The target was an acyl carrier protein from Breoghania sp., with the sequence: MTEYSDPIVIDEFRTLAASILHIETGTIDIDKPLNEAGMNSIEIIDFIRQVERRYNIQIQPEKLTDFTLAGIAAAVPASARG

The starting binder was a 118-residue nanobody (VHH), numbered here sequentially along its chain: QVQLVQSGGGLVQAGGSLRLSCAASVRIESIGIIGWYRQAPGKQRELVADIVLGILPIYADSGKGRFTISRDNAKNTVYLQMNRLKPEDTAVYYCHAVTYDDISAPAWGQGTQVTVSS

This is the structural model for those sequences.
Amino acid sequence: MTEYSDPIVIDEFRTLAASILHIETGTIDIDKPLNEAGMNSIEIIDFIRQVERRYNIQIQPEKLTDFTLAGIAAAVPASARG
Amino acid sequence: QVQLVQSGGGLVQAGGSLRLSCAASVRIESIGIIGWYRQAPGKQRELVADIVLGILPIYADSGKGRFTISRDNAKNTVYLQMNRLKPEDTAVYYCHAVTYDDISAPAWGQGTQVTVSS
Repeated sequence: MTEYSDPIVIDEFRTLAASILHIETGTIDIDKPLNEAGMNSIEIIDFIRQVERRYNIQIQPEKLTDFTLAGIAAAVPASARG
Repeated sequence: QVQLVQSGGGLVQAGGSLRLSCAASVRIESIGIIGWYRQAPGKQRELVADIVLGILPIYADSGKGRFTISRDNAKNTVYLQMNRLKPEDTAVYYCHAVTYDDISAPAWGQGTQVTVSS
């Protein structure tokens, strides 16, 4: 099983998404595409940029296959999570 | 400073098709969002379709199943294929782009009229 399960990164992503959407973190489904969770195109870009700044990384767009919180978290290298 | 030059549009009978083109002054791959909005008289400008990070197409409900957004990276051009057009699709269609580095300053094309007669 190579799928990612770092709950600290997921919690941070939920908090960020909730802040952008102005909703409670508990309502964020990590497996739902961000656009289906209520983010518009600008908000999706803003989310990804904030993730890149927080972890000091550049996410390669071709690695964002489903635009879910879980999928974006999997694009963050393990070395950056440390 | 992204410049967008639109082409296409015009008058078409209901049930017909049109393809809109939008050429960008920068590589499509480097644009965070590129796509199409439309505005009918007396209405607010509304999303039709766009592509996020060159990967995720997002379609408004009004054209879903009838409209397809695509890109040709070699020509730095995005296309909106509109099929089974209805009179309610009549509007000015605007290409729009947002660069990854400055999401607060969208660029807009000049607009093109699409008129669908019944």

The site was largely helical. The target's Ile42, Ile45, Pro61 and Phe67 offered a hydrophobic surface, accompanied by polar Asn35 and Ser41 and charged Arg49 and Glu52. The nanobody met it with all three binding loops: CDR1 lay against Ser41, Ile42 and Ile45, CDR2 stretched from Asn35 and Ser41 to Pro61 and Phe67, and CDR3 followed the helix from Ile42 to Glu52. All structures and binding outcomes were computed predictions, not measurements. Each design was made from the best design so far.

## Design 1

D50M+L56W+I58V+V98L, spanning CDR2 and CDR3, was predicted to diminish binding relative to the starting nanobody. The pose shifted, and the binder's Trp56 spread across the target's Pro61 and Leu64 through Phe67, forming a hydrogen bond to the Pro61 backbone. Val58 and Leu98 also touched more of the target. Met50, however, lost the hydrogen bond that Asp50 had made to the target's Ser41. That loss or the altered pose may have outweighed the broader packing.

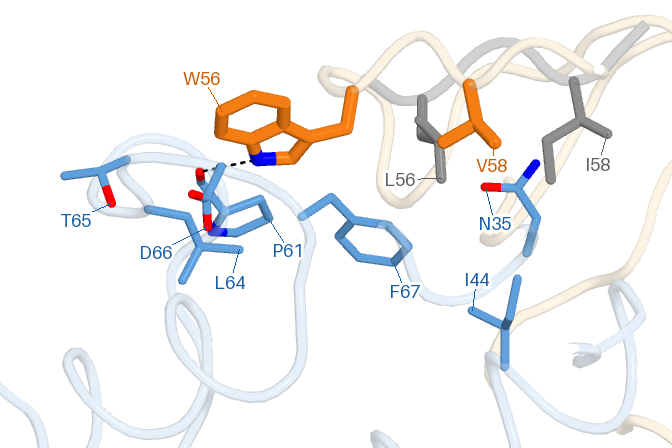
L56W and I58V are shown near the target's Asn35, Pro61 and Phe67, with old side chains in gray, new ones in orange and target residues in blue. Dashes in these pictures mark polar contacts in a single prediction; the discussion ignores those that don't recur across predictions.

## Design 2

V52I+L56D+I58T+Y100E came out far behind the starting nanobody in the prediction. The variant could not be placed reliably, leaving only the old contacts to interpret. The binder's Leu56 had rested on the target's Phe67, and its Tyr100 had hydrogen bonded to the target's Glu52. Carboxylates would plausibly suit neither position, one facing an aromatic ring and the other a like charge.

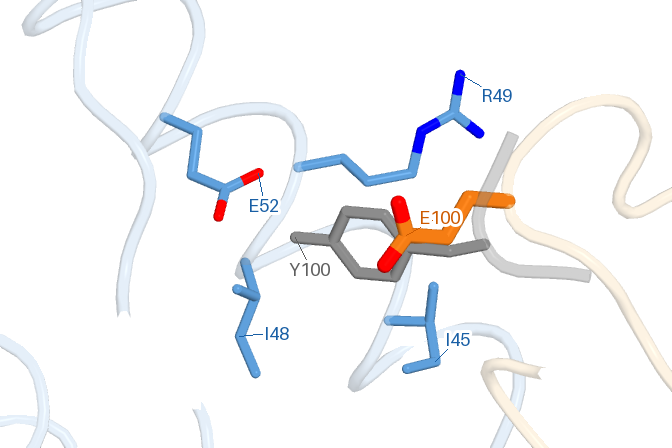
Y100E is laid onto the earlier design's pose beside the target's Ile45, Ile48, Arg49 and Glu52.

## Design 3

I33H+D101E was predicted to diminish binding sharply. In CDR1, Ile33 had sat against the target's Ser41, Ile42 and Ile45. Histidine no longer reached Ile42, and the binder's Leu53 also came away from Ile45. In CDR3, Asp101 had only grazed the target's Arg49, and Glu101 made no lasting contact. A polar ring on a hydrophobic patch seemed the likelier cause, although the substitutions were not tested separately.

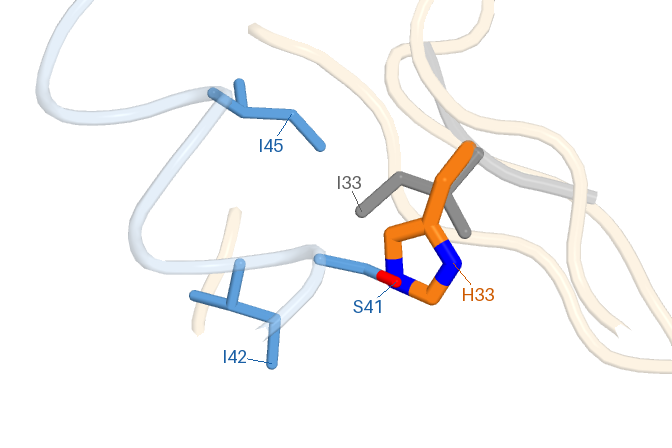
I33H is shown with the target's Ser41, Ile42 and Ile45.

## Design 4

With G32L+I33L+L53I+Y100F, the nanobody fell far behind in the prediction, and no dependable pose emerged. The original residues had all bordered the target's Ile45, Gly32 only faintly. Adding bulk at position 32 while rearranging the branching at 33 and 53 may have spoiled the fit around it. Phenylalanine also lacked the hydroxyl with which Tyr100 had engaged the target's Glu52.

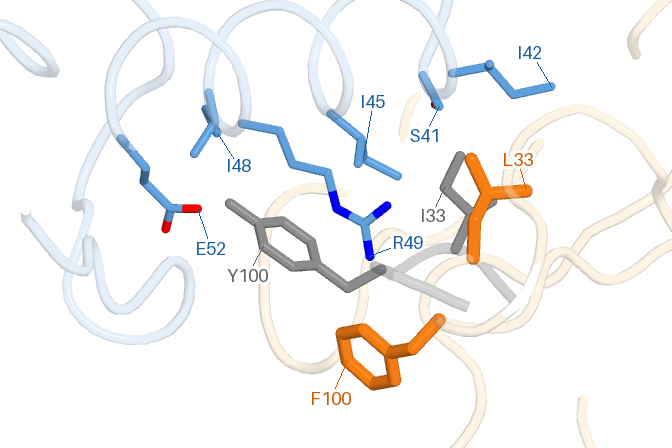
Y100F and I33L appear with the target's Ser41, Ile42, Ile45, Arg49 and Glu52.

## Design 5

G32P+I33T+I58M+Y100F came out behind in the prediction. The binder's Pro32 settled against the target's Ile45, and Met58 extended beyond Asn35 to Asn40, Ser41 and Ile44. Against these gains, the smaller Thr33 kept only Ile45, while Phe100 lay along Ile45, Ile48 and Arg49 without the bond to Glu52. The binder's Val52 and Leu53 also left Ile45, suggesting that the new contacts did not repay disruption at the centre.

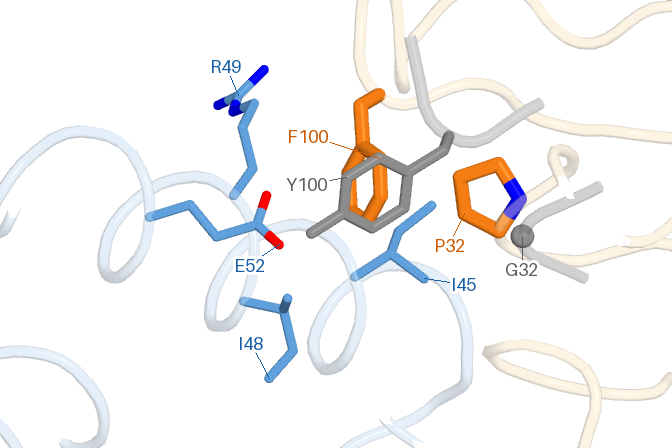
Y100F and G32P are drawn beside the target's Ile45, Ile48, Arg49 and Glu52.

## Design 6

The pair L53G+Y100R was predicted to diminish binding. The binder's Arg100 formed a salt bridge with the target's Glu52 and a hydrogen bond to the Ile59 backbone, but gave up tyrosine's contact with Ile45. Glycine at 53 removed the CDR2 side chain that had spanned the target's Ile45 and Phe67. Complementary charge apparently could not make up for the lost hydrophobic cover.

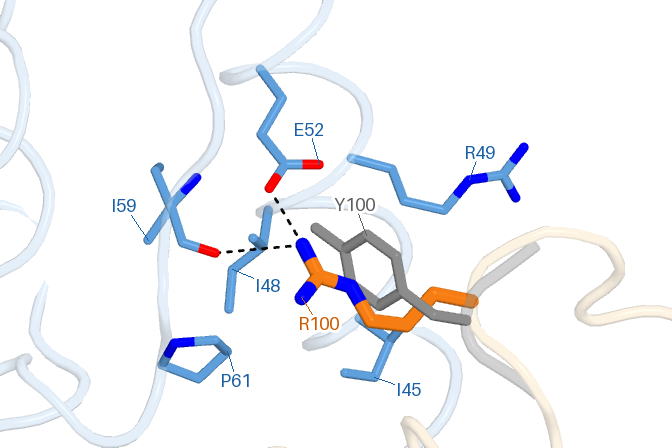
Y100R is shown among the target's Ile45, Arg49, Glu52, Ile59 and Pro61.

## Design 7

The prediction put I33W+D50H+V52L+Y100I far behind the starting nanobody, with no trustworthy pose. The binder's Ile33, Asp50 and Val52 had clustered around the target's Ser41, so enlarging them together may have overcrowded that spot. Isoleucine at 100 could not have retained the side-chain hydrogen bond to the target's Glu52 either.

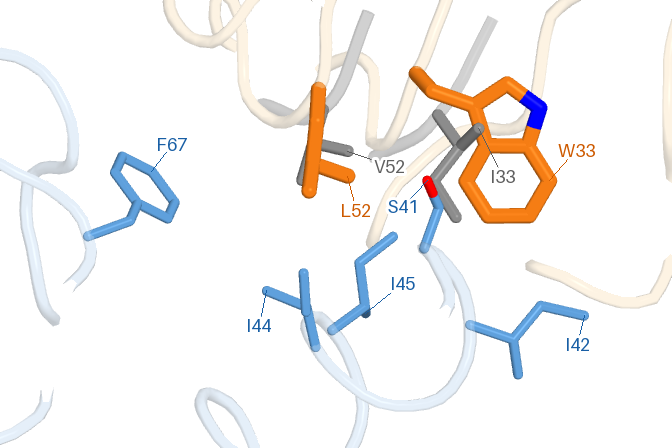
V52L and I33W appear with the target's Ser41, Ile42, Ile44, Ile45 and Phe67.

## Design 8

I33Y+D50Y was predicted to diminish binding greatly, and the arrangement of the complex became uncertain. Both original side chains had met the target's Ser41, one through packing and the other through a hydrogen bond. A helix approached so closely probably left too little room for a pair of aromatic rings.

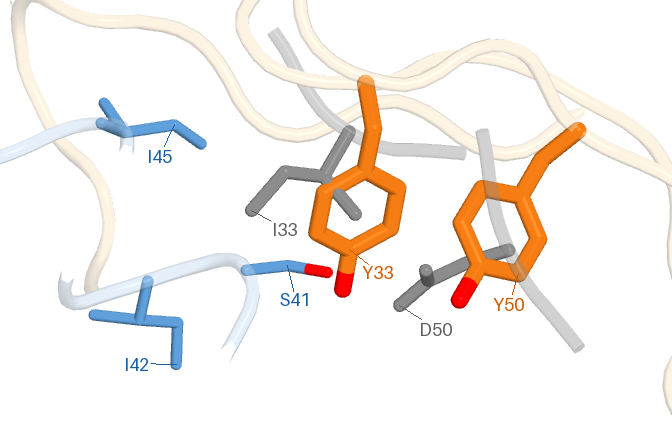
I33Y and D50Y are shown beside the target's Ser41, Ile42 and Ile45.

## Design 9

I33Y+D50P+L56G+D101L finished far behind in the prediction, without a reliable placement. Proline removed the carboxylate that had bonded to the target's Ser41 and may have strained the binder's backbone, while glycine removed a side chain that had covered the target's Phe67. Either could have contributed, as could the bulky Tyr33 or the lost charge at 101.

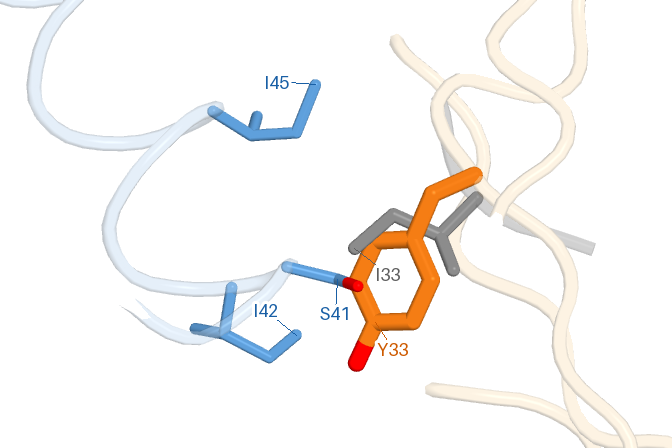
I33Y is superimposed on the earlier design's pose near the target's Ser41, Ile42 and Ile45.

## Design 10

Predicted binding was much diminished by I33L+D50Y+Y100Q+I103V. No convincing pose was available to explain why. The binder's Ile33 and Ile103 had both rested on the target's Ile42 and Ile45, so reshaping one and shortening the other may have loosened that packing. The binder's hydrogen-bond partners for Ser41 and Glu52 were replaced at the same time.

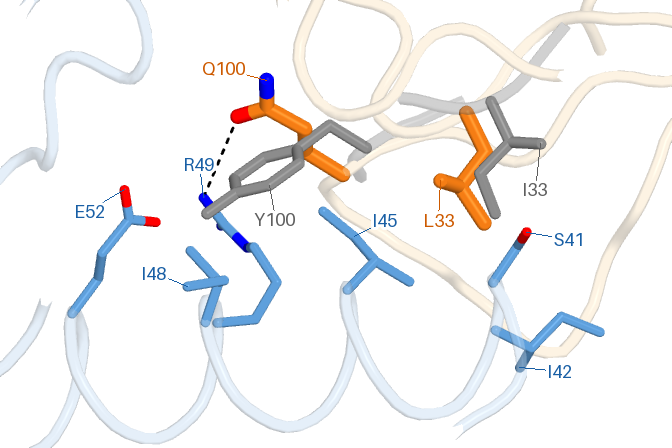
I33L and Y100Q are drawn with the target's Ser41, Ile42, Ile45, Arg49 and Glu52.

## Design 11

I33M+Y100E came out behind the starting nanobody in the prediction. The binder's Met33 still touched the target's Ser41 and Ile42 but not Ile45. Glu100 bonded to the target's Arg49 through its own backbone, while tyrosine's packing and its bond to Glu52 disappeared. Both positions thus withdrew from Ile45, a plausible source of the decline.

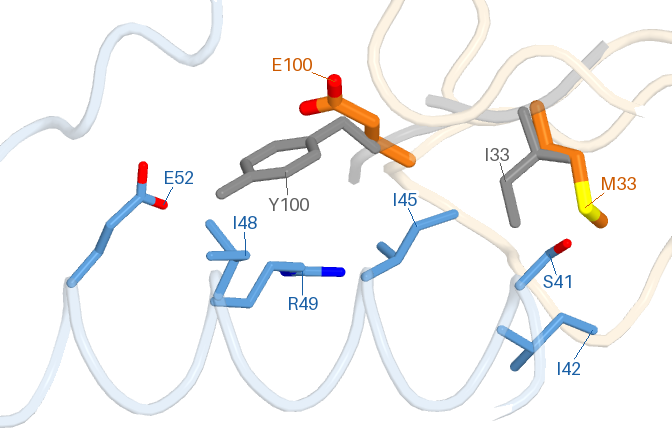
Y100E and I33M appear beside the target's Ser41, Ile42, Ile45, Arg49 and Glu52.

## Design 12

G32A+I55R was predicted to boost binding and became the best design so far. In CDR1, alanine's methyl group rested on the target's Ile45, which glycine had scarcely reached. In CDR2, Arg55 preserved isoleucine's contacts with the target's Pro61 and Phe67, added Glu62, and hydrogen bonded to the backbone of Pro61 and Leu64. Arginine can pack with its aliphatic stem while its tip donates to exposed carbonyls, which may suit this junction of helix and loop. The binder's Ile103 also gained contact with the target's Arg49. Neither substitution could be credited alone, and both were carried forward.

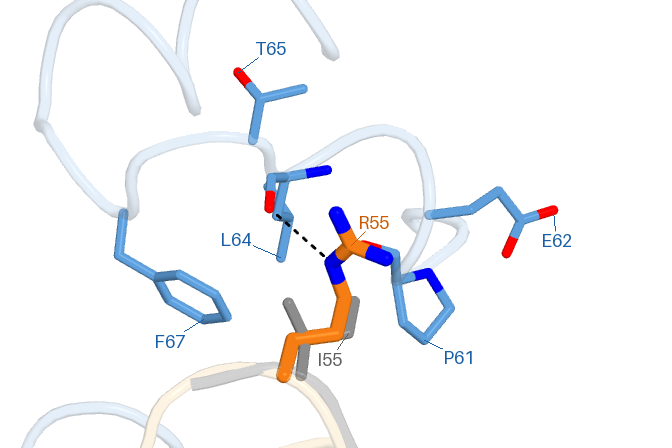
I55R is shown with the target's Pro61, Glu62, Leu64, Thr65 and Phe67.

## Design 13

Added to design 12, I33Y+D50N+V52Y+L53I came out far behind in the prediction and yielded no credible pose. Tyrosines replaced the binder's compact Ile33 and Val52, both of which had adjoined the target's Ser41 and Ile45. Crowding was again a reasonable inference, though the subtler changes at 50 and 53 could also have mattered.

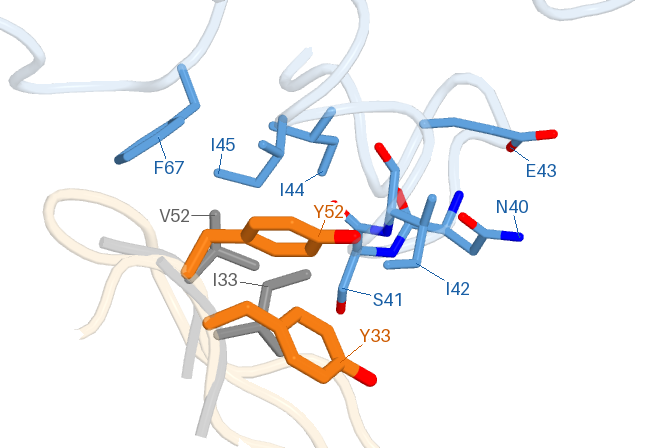
V52Y and I33Y are laid onto the earlier design's pose near the target's Ser41, Ile42, Ile45 and Phe67.

## Design 14

I31L+R55V+T99R+P106I left predicted binding essentially unchanged, and design 12 was retained. The binder's Val55 stayed against the target's Pro61 and Phe67 but lost arginine's hydrogen bonds and its contact with Glu62. Binder positions 31, 99 and 106 had no persistent contact before or after. Either those hydrogen bonds contributed little, or the other substitutions offset their loss indirectly.

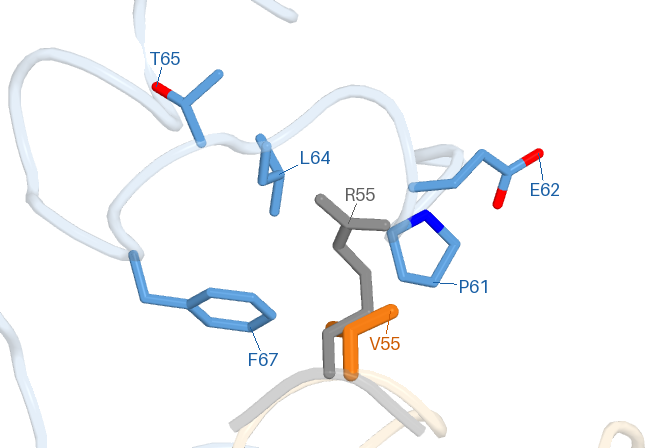
R55V is drawn beside the target's Pro61, Glu62, Leu64, Thr65 and Phe67.

## Design 15

I31L+P57L+T99E+S104D came out ahead of design 12 in the prediction and replaced it as the best design so far. Leu57 in CDR2 merely brushed the target's Asn35, while Leu31 in CDR1 and Glu99 and Asp104 in CDR3 did not consistently reach the target. The contacts did not explain the gain, although altered loop conformation or overall charge might have contributed.

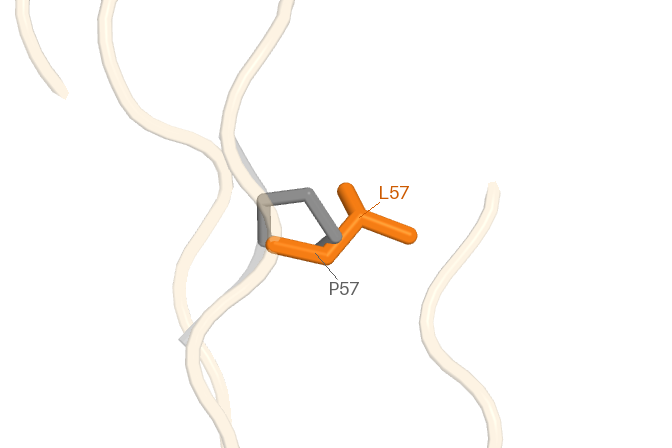
P57L is shown with no target residue close enough to be drawn.

## Design 16

Relative to design 15, A32L+R55I was predicted to diminish binding. Restoring isoleucine at 55 kept the packing against the target's Pro61 and Phe67 but removed the hydrogen bonds to its backbone. Leu32 still met the target's Ile45, yet the binder's Tyr100 lost Ile45, Val98 lost Ile42 and Leu56 lost Asn35. Since design 14 had tolerated losing arginine, the larger residue at 32 may have shared responsibility by disturbing nearby packing.

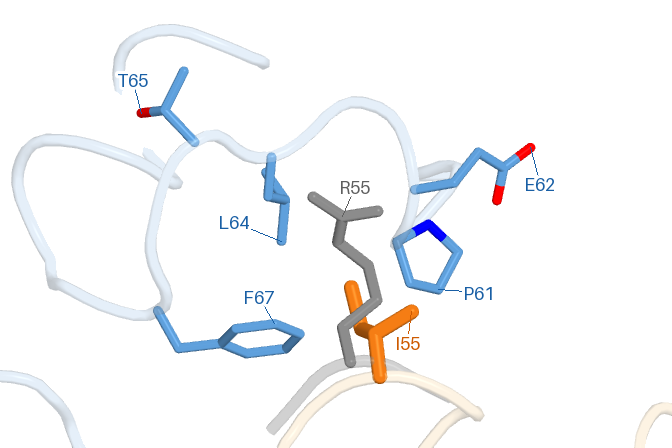
R55I appears with the target's Pro61, Glu62, Leu64, Thr65 and Phe67.

## The final design and the target's preferences

Design 15 was the best overall and came out far ahead of the starting nanobody in the prediction. It carried I31L+G32A+I55R+P57L+T99E+S104D, giving the sequence: QVQLVQSGGGLVQAGGSLRLSCAASVRIESLAIIGWYRQAPGKQRELVADIVLGRLLIYADSGKGRFTISRDNAKNTVYLQMNRLKPEDTAVYYCHAVEYDDIDAPAWGQGTQVTVSS

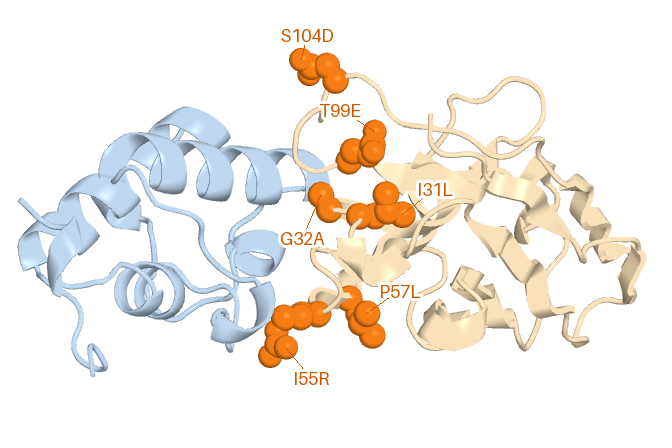
The whole final complex is shown with the target in pale blue, the binder in pale orange and the side chains that differ from the start as orange spheres.

The predictions favored keeping a closely fitted aliphatic core: the binder's Ile33, Val52, Leu53, Val98 and Ile103 over the target's Ile42 and Ile45, with Leu56 and Ile58 toward the target's Phe67 and Asn35. They also favored Asp50 as the hydrogen-bond partner of the target's Ser41, and Tyr100 for both packing along the helix and bonding to Glu52. Gains came with changes around this core, namely a small alanine at 32 together with an arginine at 55 that reached the target's backbone, followed by loop substitutions with almost no direct contact. Valine at 55 was tolerated in one combination.

Because every design combined substitutions, the preferences at single positions remained inferences. Within that limit, the predictions argued against aromatic bulk at binder positions 33, 50 and 52, leucine at 32, stripping the hydrophobic side chains from 53 or 56, and replacing Asp50 or Tyr100, even when new contacts formed elsewhere.